# Side-chain replacements in a minibinder against a 2'-5' RNA ligase family protein

The starting design was an 89-residue minibinder that met its target, a 2'-5' RNA ligase family protein, through a series of β-strands and their connecting loops. Every structure and binding outcome described here came from computation rather than experiment.

Target sequence: MYLVHTHLELPSGEELPQNIRALVRSAIVSRDLVEHVAVHPTPPSHLTLGFYLLTESLDEAEERAVRVCHRLLCDVPQLATARLTGAGVPLMPLAFAPHRVD

Starting design: GKTKNYILKDKDGNIIKVTLTEKDDDYEIKLVFPNGSVQTLDMPKDPKKVIMAKIFDGKTYEQIFEKKGDKIYLKLKKDNDEIIYELVQ

The predicted pose of the binder on its target:
Amino acid sequence: MYLVHTHLELPSGEELPQNIRALVRSAIVSRDLVEHVAVHPTPPSHLTLGFYLLTESLDEAEERAVRVCHRLLCDVPQLATARLTGAGVPLMPLAFAPHRVD
Amino acid sequence: GKTKNYILKDKDGNIIKVTLTEKDDDYEIKLVFPNGSVQTLDMPKDPKKVIMAKIFDGKTYEQIFEKKGDKIYLKLKKDNDEIIYELVQ
Repeated sequence: MYLVHTHLELPSGEELPQNIRALVRSAIVSRDLVEHVAVHPTPPSHLTLGFYLLTESLDEAEERAVRVCHRLLCDVPQLATARLTGAGVPLMPLAFAPHRVD
Repeated sequence: GKTKNYILKDKDGNIIKVTLTEKDDDYEIKLVFPNGSVQTLDMPKDPKKVIMAKIFDGKTYEQIFEKKGDKIYLKLKKDNDEIIYELVQ
């Protein structure tokens, strides 16, 4: 399965509720086809969602993660003012650091 | 939750330090790479294979967690180049 992250930002002065993990998980429905969602708040206003997806390709996984994320913005009132600021895969930056030329 | 420490080791003896913390619905996995970089992920309990893949600057990067039998591997792939770490402790 693929892991894809989406990054959400609340407007300045707004804060994530303490129960945001439960709110997001309860809002996932069967037709989202999400095997698991990891909820990573970075207080006060940043939220990263990690979607675990059974898709045939990375492109399909990313498209589904974005679609589910947009639906959550509509269906979770506490996220209604949030913006999707990025979507992608959490790569380990220095594990893949460019090699110096020999 | 309960915390356990492990080591991922490649064929050359390079080490990734692993801290596994059990949570209600999933595991928190903290990886400390040889250069000191830290990655933290939440993963479902009992995943068989988890792929993180991205195209960056025309190159394909993959980080793959895979269980084969009773052994657990982390693979780092950059195009055709591959580093395989095995969970040993």

Binder strand 5 paired with the target's first strand, with backbone hydrogen bonds from Lys49 and Ile51 to target Met1 and Leu3. Strand 4 and the following loop lay across target His36, Ala38, His40 and Tyr52, and binder Asp25 formed a salt bridge with target Arg25. Binder Phe33, Gln39, Met52, Tyr61 and Leu76 helped cover the target's hydrophobic stretch from Val89 to Phe96.

Each variant carried one replacement and was compared with the baseline, the best design up to that point.

## Lys77 to Ile

Binder Lys77, on strand 7, only grazed target Phe96. For predicted binding, its replacement by Ile was detrimental, and the baseline stood. Ile77 was equally peripheral, and although binder Ile83 gained contact with Phe96, Leu41 and Met52 lost theirs with target Pro90. The added hydrophobicity apparently found little to cover.

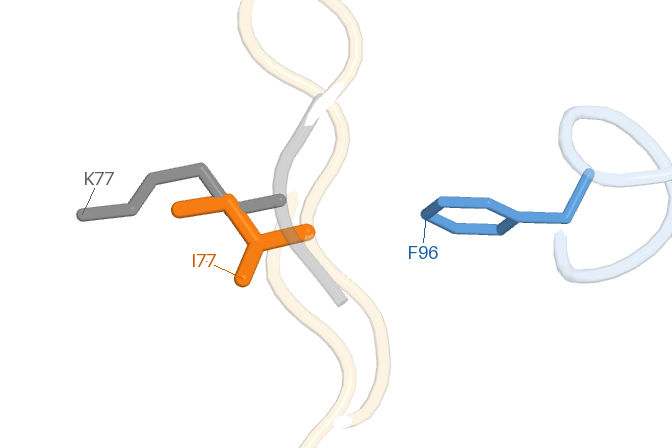
Binder Lys77 to Ile near target Phe96, with the old side chain in gray, the new one in orange and the target residue in blue. These views use one predicted model apiece and draw its polar contacts as dashes; a bond that most other predictions lack is treated as absent in the text.

## Pro47 to Trp

Binder Pro47, in the loop before strand 5, made marginal contact with target Met1. Modelling suggested that Trp here enhanced recognition of the target, and this variant became the baseline. Trp47 itself scarcely reached Met1. Elsewhere, binder Ala53 met target Leu58 and binder Lys78 met target Phe96, while binder Met43 left target Tyr52. The benefit may have been indirect, with removal of the rigid proline letting the binder settle differently.

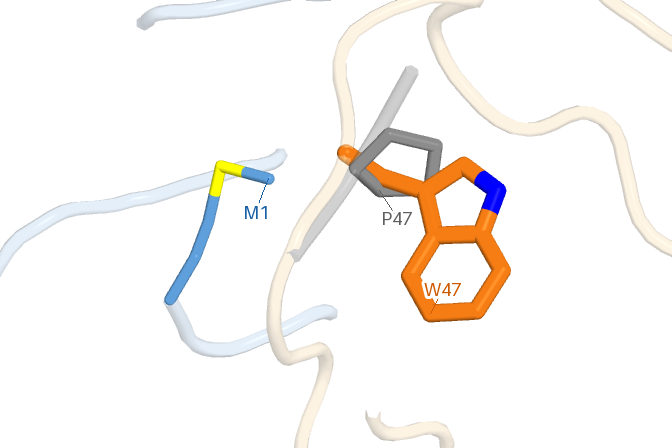
Binder Pro47 to Trp, shown with target Met1.

## Pro44 to Met

Binder Pro44, in the same loop, rested against target His36 and Tyr52. The Met variant registered a predicted improvement on the baseline and was carried forward, retaining Trp47. Met44 kept both contacts and also reached target Met1 and Glu35. Binder Met43 returned to Tyr52, and binder Phe33 and Ser37 met target Met92. The long, flexible side chain probably covered surface beyond the reach of proline.

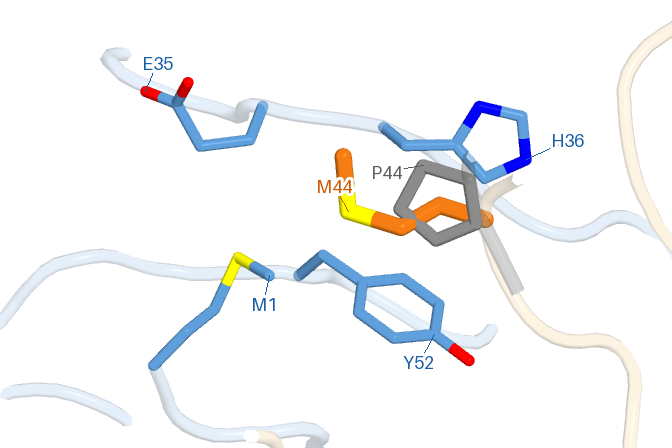
Binder Pro44 to Met, shown with target Met1, Glu35, His36 and Tyr52.

## Asp26 to Ala

Binder Asp26, a loop residue, lay against target His36 and hydrogen-bonded to it. As far as computed binding went, Ala was strongly detrimental and was not kept. Ala26 hardly reached His36, and binder Gln39 also lost its hydrogen bond to the backbone of target Pro90. Removing the histidine's polar partner was the likely cost.

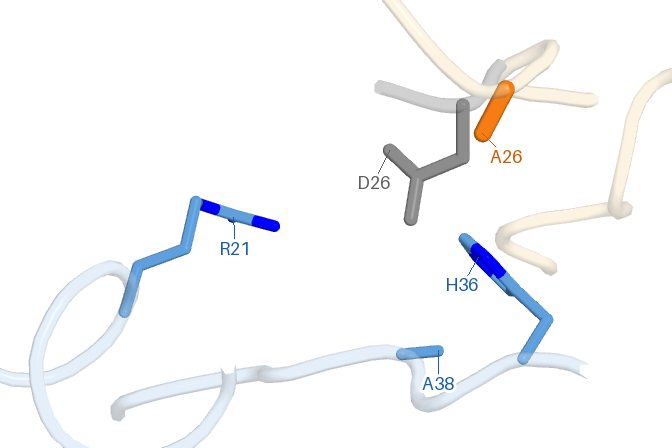
Binder Asp26 to Ala, shown with target Arg21, His36 and Ala38.

## Leu76 to Met

Binder Leu76, on strand 7, contacted target Ala95 and Phe96. The model suggested that Met left recognition about the same, so Leu stayed. Met76 touched the same residues, while contacts elsewhere were both gained and lost. Either hydrophobic side chain seemed able to cover this part of the target helix.

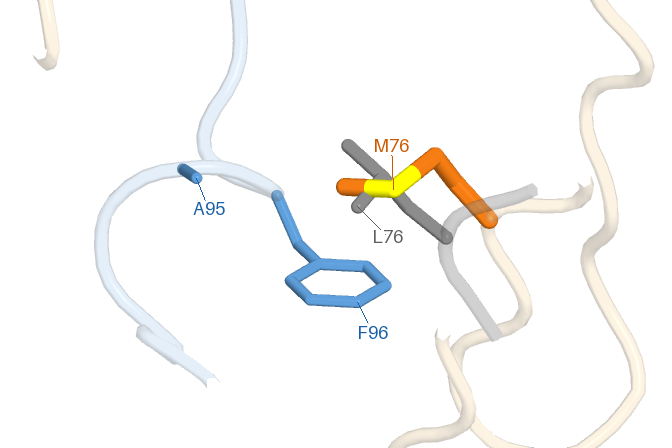
Binder Leu76 to Met, shown with target Ala95 and Phe96.

## Met52 to Val

In the baseline, binder Met52 on strand 5 sat against target Leu3, Val89 and Leu91. The Val variant was a large predicted regression and was discarded. Val52 retained Leu3 and Val89 but not Leu91, and the hydrogen bond from binder Gln39 to target Pro90 disappeared. Valine was probably too short to span this hydrophobic patch.

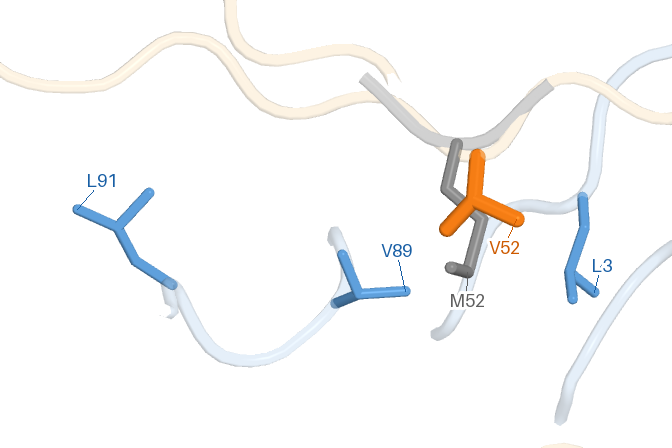
Binder Met52 to Val, shown with target Leu3, Val89 and Leu91.

## Met43 to Trp

Binder Met43, on strand 4, leaned on target Tyr52. For predicted binding, replacement by Trp was neutral, and the baseline was unchanged. Trp43 only brushed target Leu3 and Tyr52, while the backbone of binder Met44 gained a hydrogen bond to Tyr52, which may have offset the looser packing.

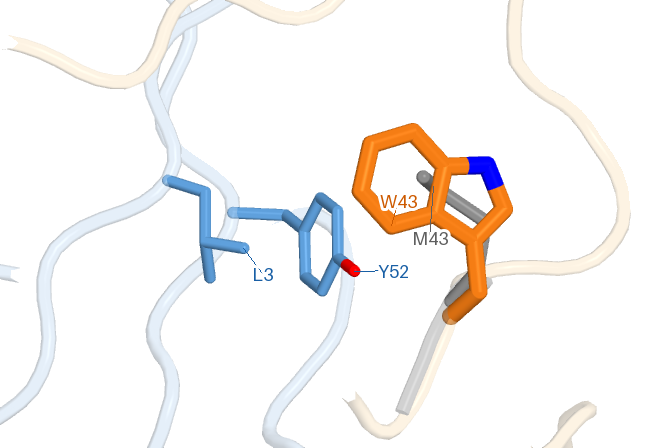
Binder Met43 to Trp, shown with target Leu3 and Tyr52.

## Met44 to Val

Binder Met44 extended from its loop to target Met1, Glu35, His36 and Tyr52. Modelling indicated that Val greatly hindered recognition, so Met was retained. Val44 contacted only His36 and Tyr52, as proline had. This supported the inference that reaching Met1 and Glu35 gave methionine its advantage.

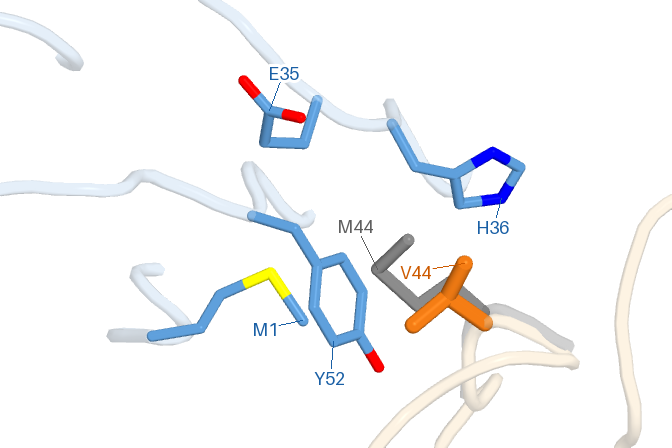
Binder Met44 to Val, shown with target Met1, Glu35, His36 and Tyr52.

## Tyr85 to Lys

Binder Tyr85, on strand 8, had no persistent contact with the target. The Lys variant fell behind the baseline in predicted binding and was dropped. Lys85 made no lasting contact either, but binder Phe33 and Gln39 parted from target Met92, and binder Lys78 from target Phe96. Direct contacts did not explain the result; the tyrosine may have supported the binder's own sheet.

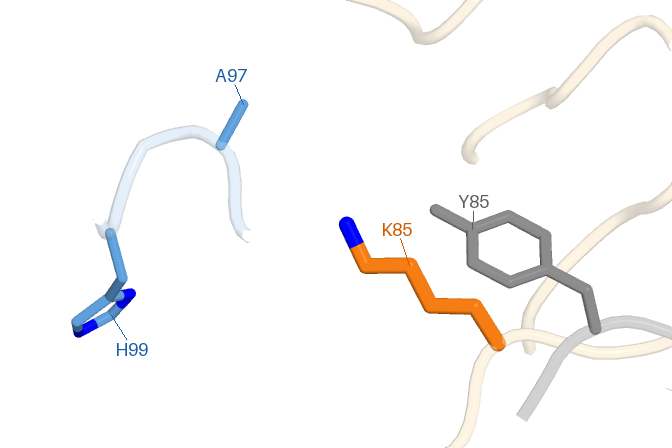
Binder Tyr85 to Lys, shown with target Ala97 and His99.

## Leu76 to Pro

Binder Leu76, which covered target Ala95 and Phe96, was next replaced by Pro. This was highly detrimental to predicted binding and was not adopted. The variant could not be placed reliably on the target, so its contacts were unknown. Proline lacks a backbone amide hydrogen and probably disrupted strand 7, where Met had been tolerated.

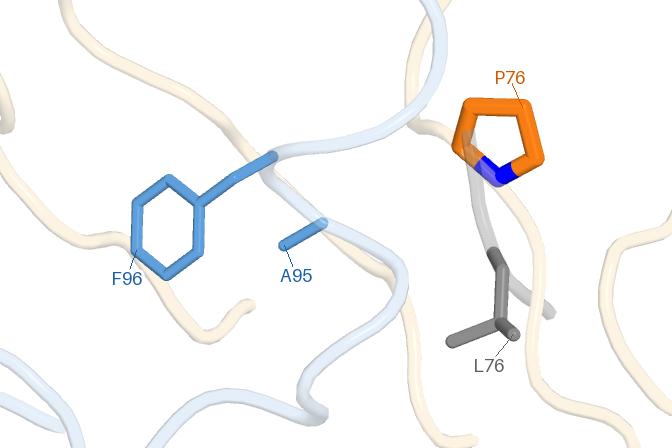
Binder Leu76 to Pro, shown with target Ala95 and Phe96.

## Asp26 to Glu

Binder Asp26, the hydrogen-bonding partner of target His36, was lengthened to Glu. The model suggested that this hindered recognition, and Asp stayed. Glu26 kept the hydrogen bond, touched target Ala38 and formed salt bridges with target Arg21 and Arg25. However, binder Asp25 no longer lay against Arg25, and binder Phe33 and Gln39 lost target Met92. The longer side chain may have gained its contacts at the expense of the overall fit.

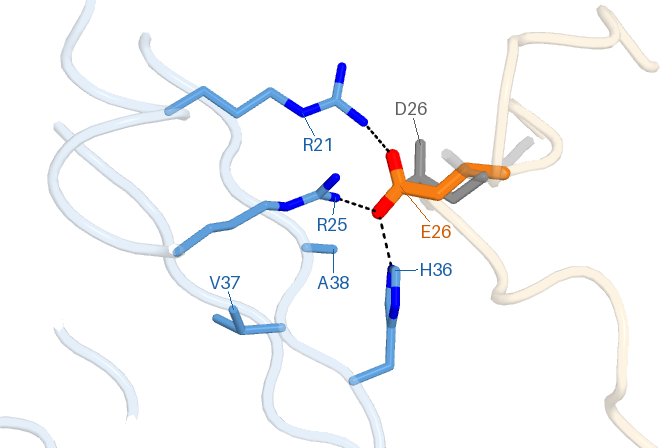
Binder Asp26 to Glu, shown with target Arg21, Arg25, His36, Val37 and Ala38.

## Met43 to Phe

Binder Met43, lying against target Tyr52, was replaced by Phe. The result was a large computed regression from the baseline, which was kept. Phe43 made a backbone hydrogen bond to Tyr52 but no longer nestled against it, and packing was also lost at target His36, Met92 and Ala95. Bulk alone was an unlikely cause, since Trp had been tolerated, and the contacts did not clearly explain the difference.

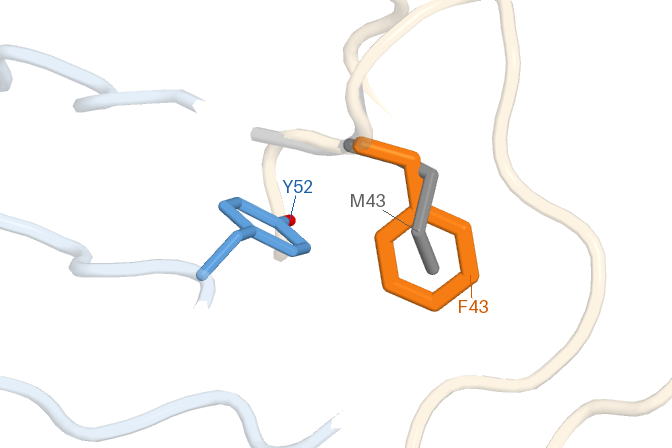
Binder Met43 to Phe, shown with target Tyr52.

## Met52 to Phe

Binder Met52 bridged target Leu3, Val89 and Leu91. In terms of predicted binding, Phe was strongly detrimental and was rejected. Phe52 contacted target Leu3 and Pro90 instead, while binder Phe33, Ser37 and Gln39 all lost target Met92. Together with the Val variant, this suggested that the patch needed both length and flexibility.

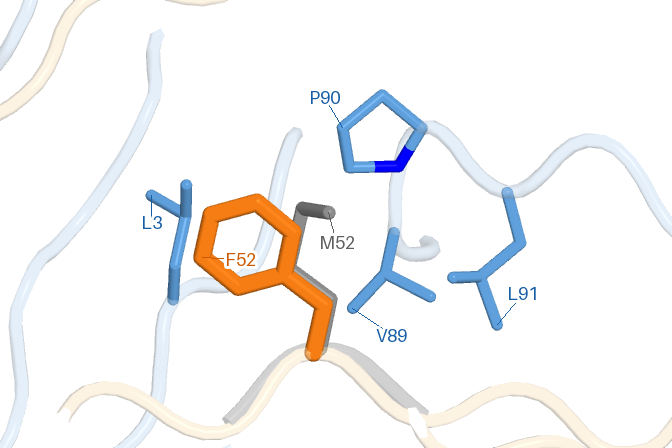
Binder Met52 to Phe, shown with target Leu3, Val89, Pro90 and Leu91.

## Lys77 to Val

Binder Lys77, at the fringe of target Phe96, was replaced by Val. Modelling suggested that this hindered recognition, so Lys remained. Val77 stayed at the fringe, and contacts elsewhere shifted, with gains at target Pro93 and Leu94 and losses at Met92 and Ala95. Both Ile and Val had fared worse, perhaps because the position preferred a flexible, charged residue, although its direct contacts offered no explanation.

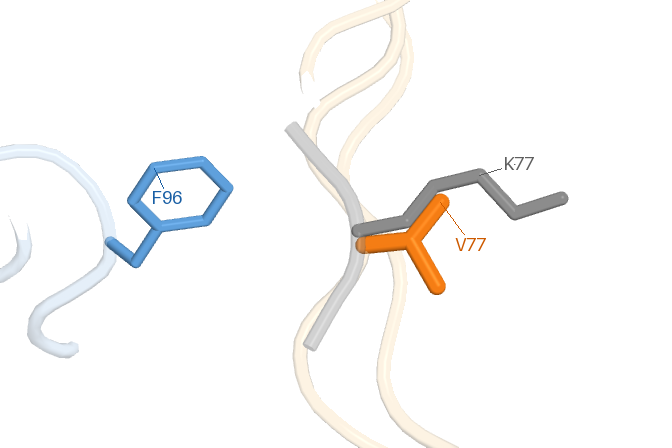
Binder Lys77 to Val, shown with target Phe96.

## Lys78 to Ile

Binder Lys78, on strand 7, lay alongside target Phe96. The Ile variant showed essentially no predicted change from the baseline and was not carried forward. Ile78 preserved the contact, suggesting that the aromatic ring needed only a hydrocarbon surface, which the stem of lysine also supplied.

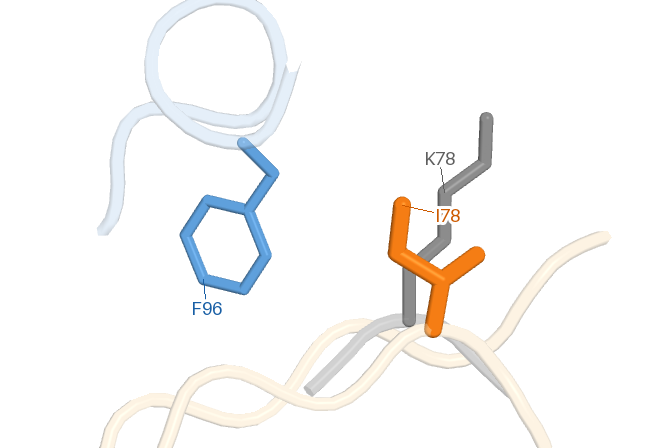
Binder Lys78 to Ile, shown with target Phe96.

## Ile51 to Leu

Binder Ile51, on strand 5, paired with the backbone of target Met1 and Leu3 and touched Tyr2. For computed binding, Leu was detrimental, and Ile was kept. Leu51 preserved all these interactions, so local contacts did not account for the decline. The β-branched isoleucine may have held the pairing strand in shape better.

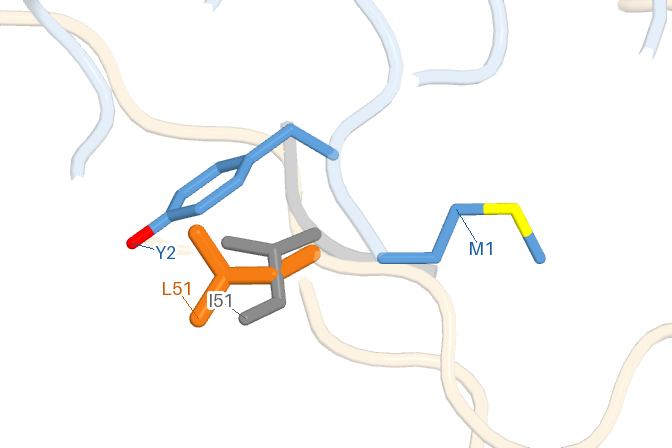
Binder Ile51 to Leu, shown with target Met1 and Tyr2.

## Asp42 to Met

Binder Asp42, on strand 4, contacted target Ala38 and made a backbone hydrogen bond to target Tyr52. The model suggested that Met severely hindered recognition, and the baseline stood. Met42 kept both interactions and added target His40, while binder Phe33 and Ser37 lost target Met92. Loss of the negative charge may have outweighed the extra packing.

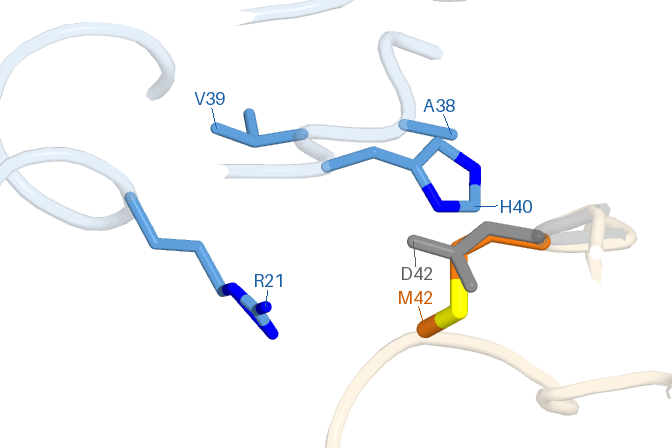
Binder Asp42 to Met, shown with target Arg21, Ala38, Val39 and His40.

## Asp42 to Asn

Binder Asp42, engaged with target Ala38 and Tyr52, was replaced by the similarly sized Asn. This variant was a large predicted regression and was not retained. Asn42 kept the same contacts. As with Met, binder Lys23 moved away from the like-charged target Arg21, without evident benefit. Both replacements removed the carboxylate, which suggested that the charge mattered, although no salt bridge from Asp42 was seen.

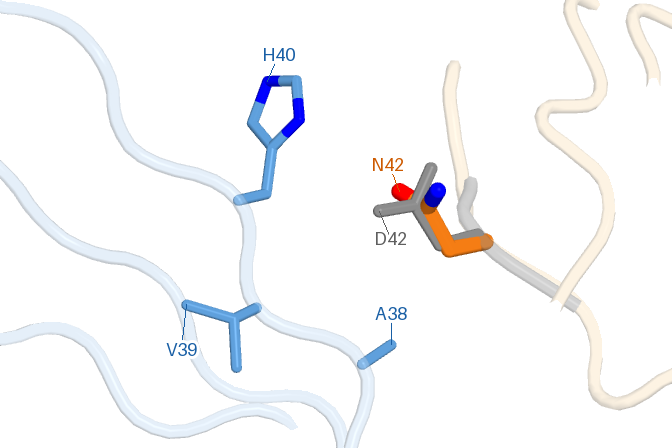
Binder Asp42 to Asn, shown with target Ala38, Val39 and His40.

## The design with Pro44 to Met and Pro47 to Trp

The best design carried Met44 and Trp47. It was predicted to bind far better than the starting design, and its interface was modelled with confidence.

Final design: GKTKNYILKDKDGNIIKVTLTEKDDDYEIKLVFPNGSVQTLDMMKDWKKVIMAKIFDGKTYEQIFEKKGDKIYLKLKKDNDEIIYELVQ

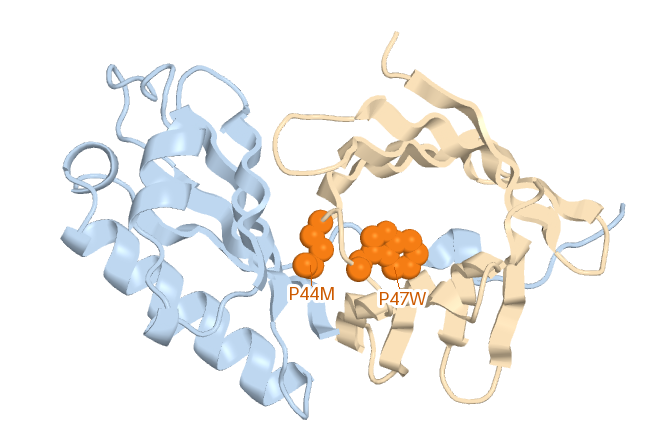
The final complex, with the target in pale blue, the binder in pale orange and the side chains of binder Met44 and Trp47 as orange spheres.

The predictions favored a binder that paired with the target's first strand through Lys49 and Ile51 and used long, flexible hydrophobic side chains nearby. Binder Met44 spanned target Met1, Glu35, His36 and Tyr52, and binder Met52 spanned target Leu3, Val89 and Leu91. Trp was preferred to Pro at binder position 47, apparently indirectly. Aspartate was favored at position 26, facing target His36, and at position 42, beside target Ala38. Around target Phe96, either Leu or Met served at binder position 76, and either Lys or Ile at 78.

The predictions disfavored Val at binder positions 44 and 52, Phe at 43 and 52, Leu at 51, Pro at 76, and every tested replacement of Asp26 or Asp42. They also favored keeping Lys77 and Tyr85, even though these binder residues made little or no direct contact with the target.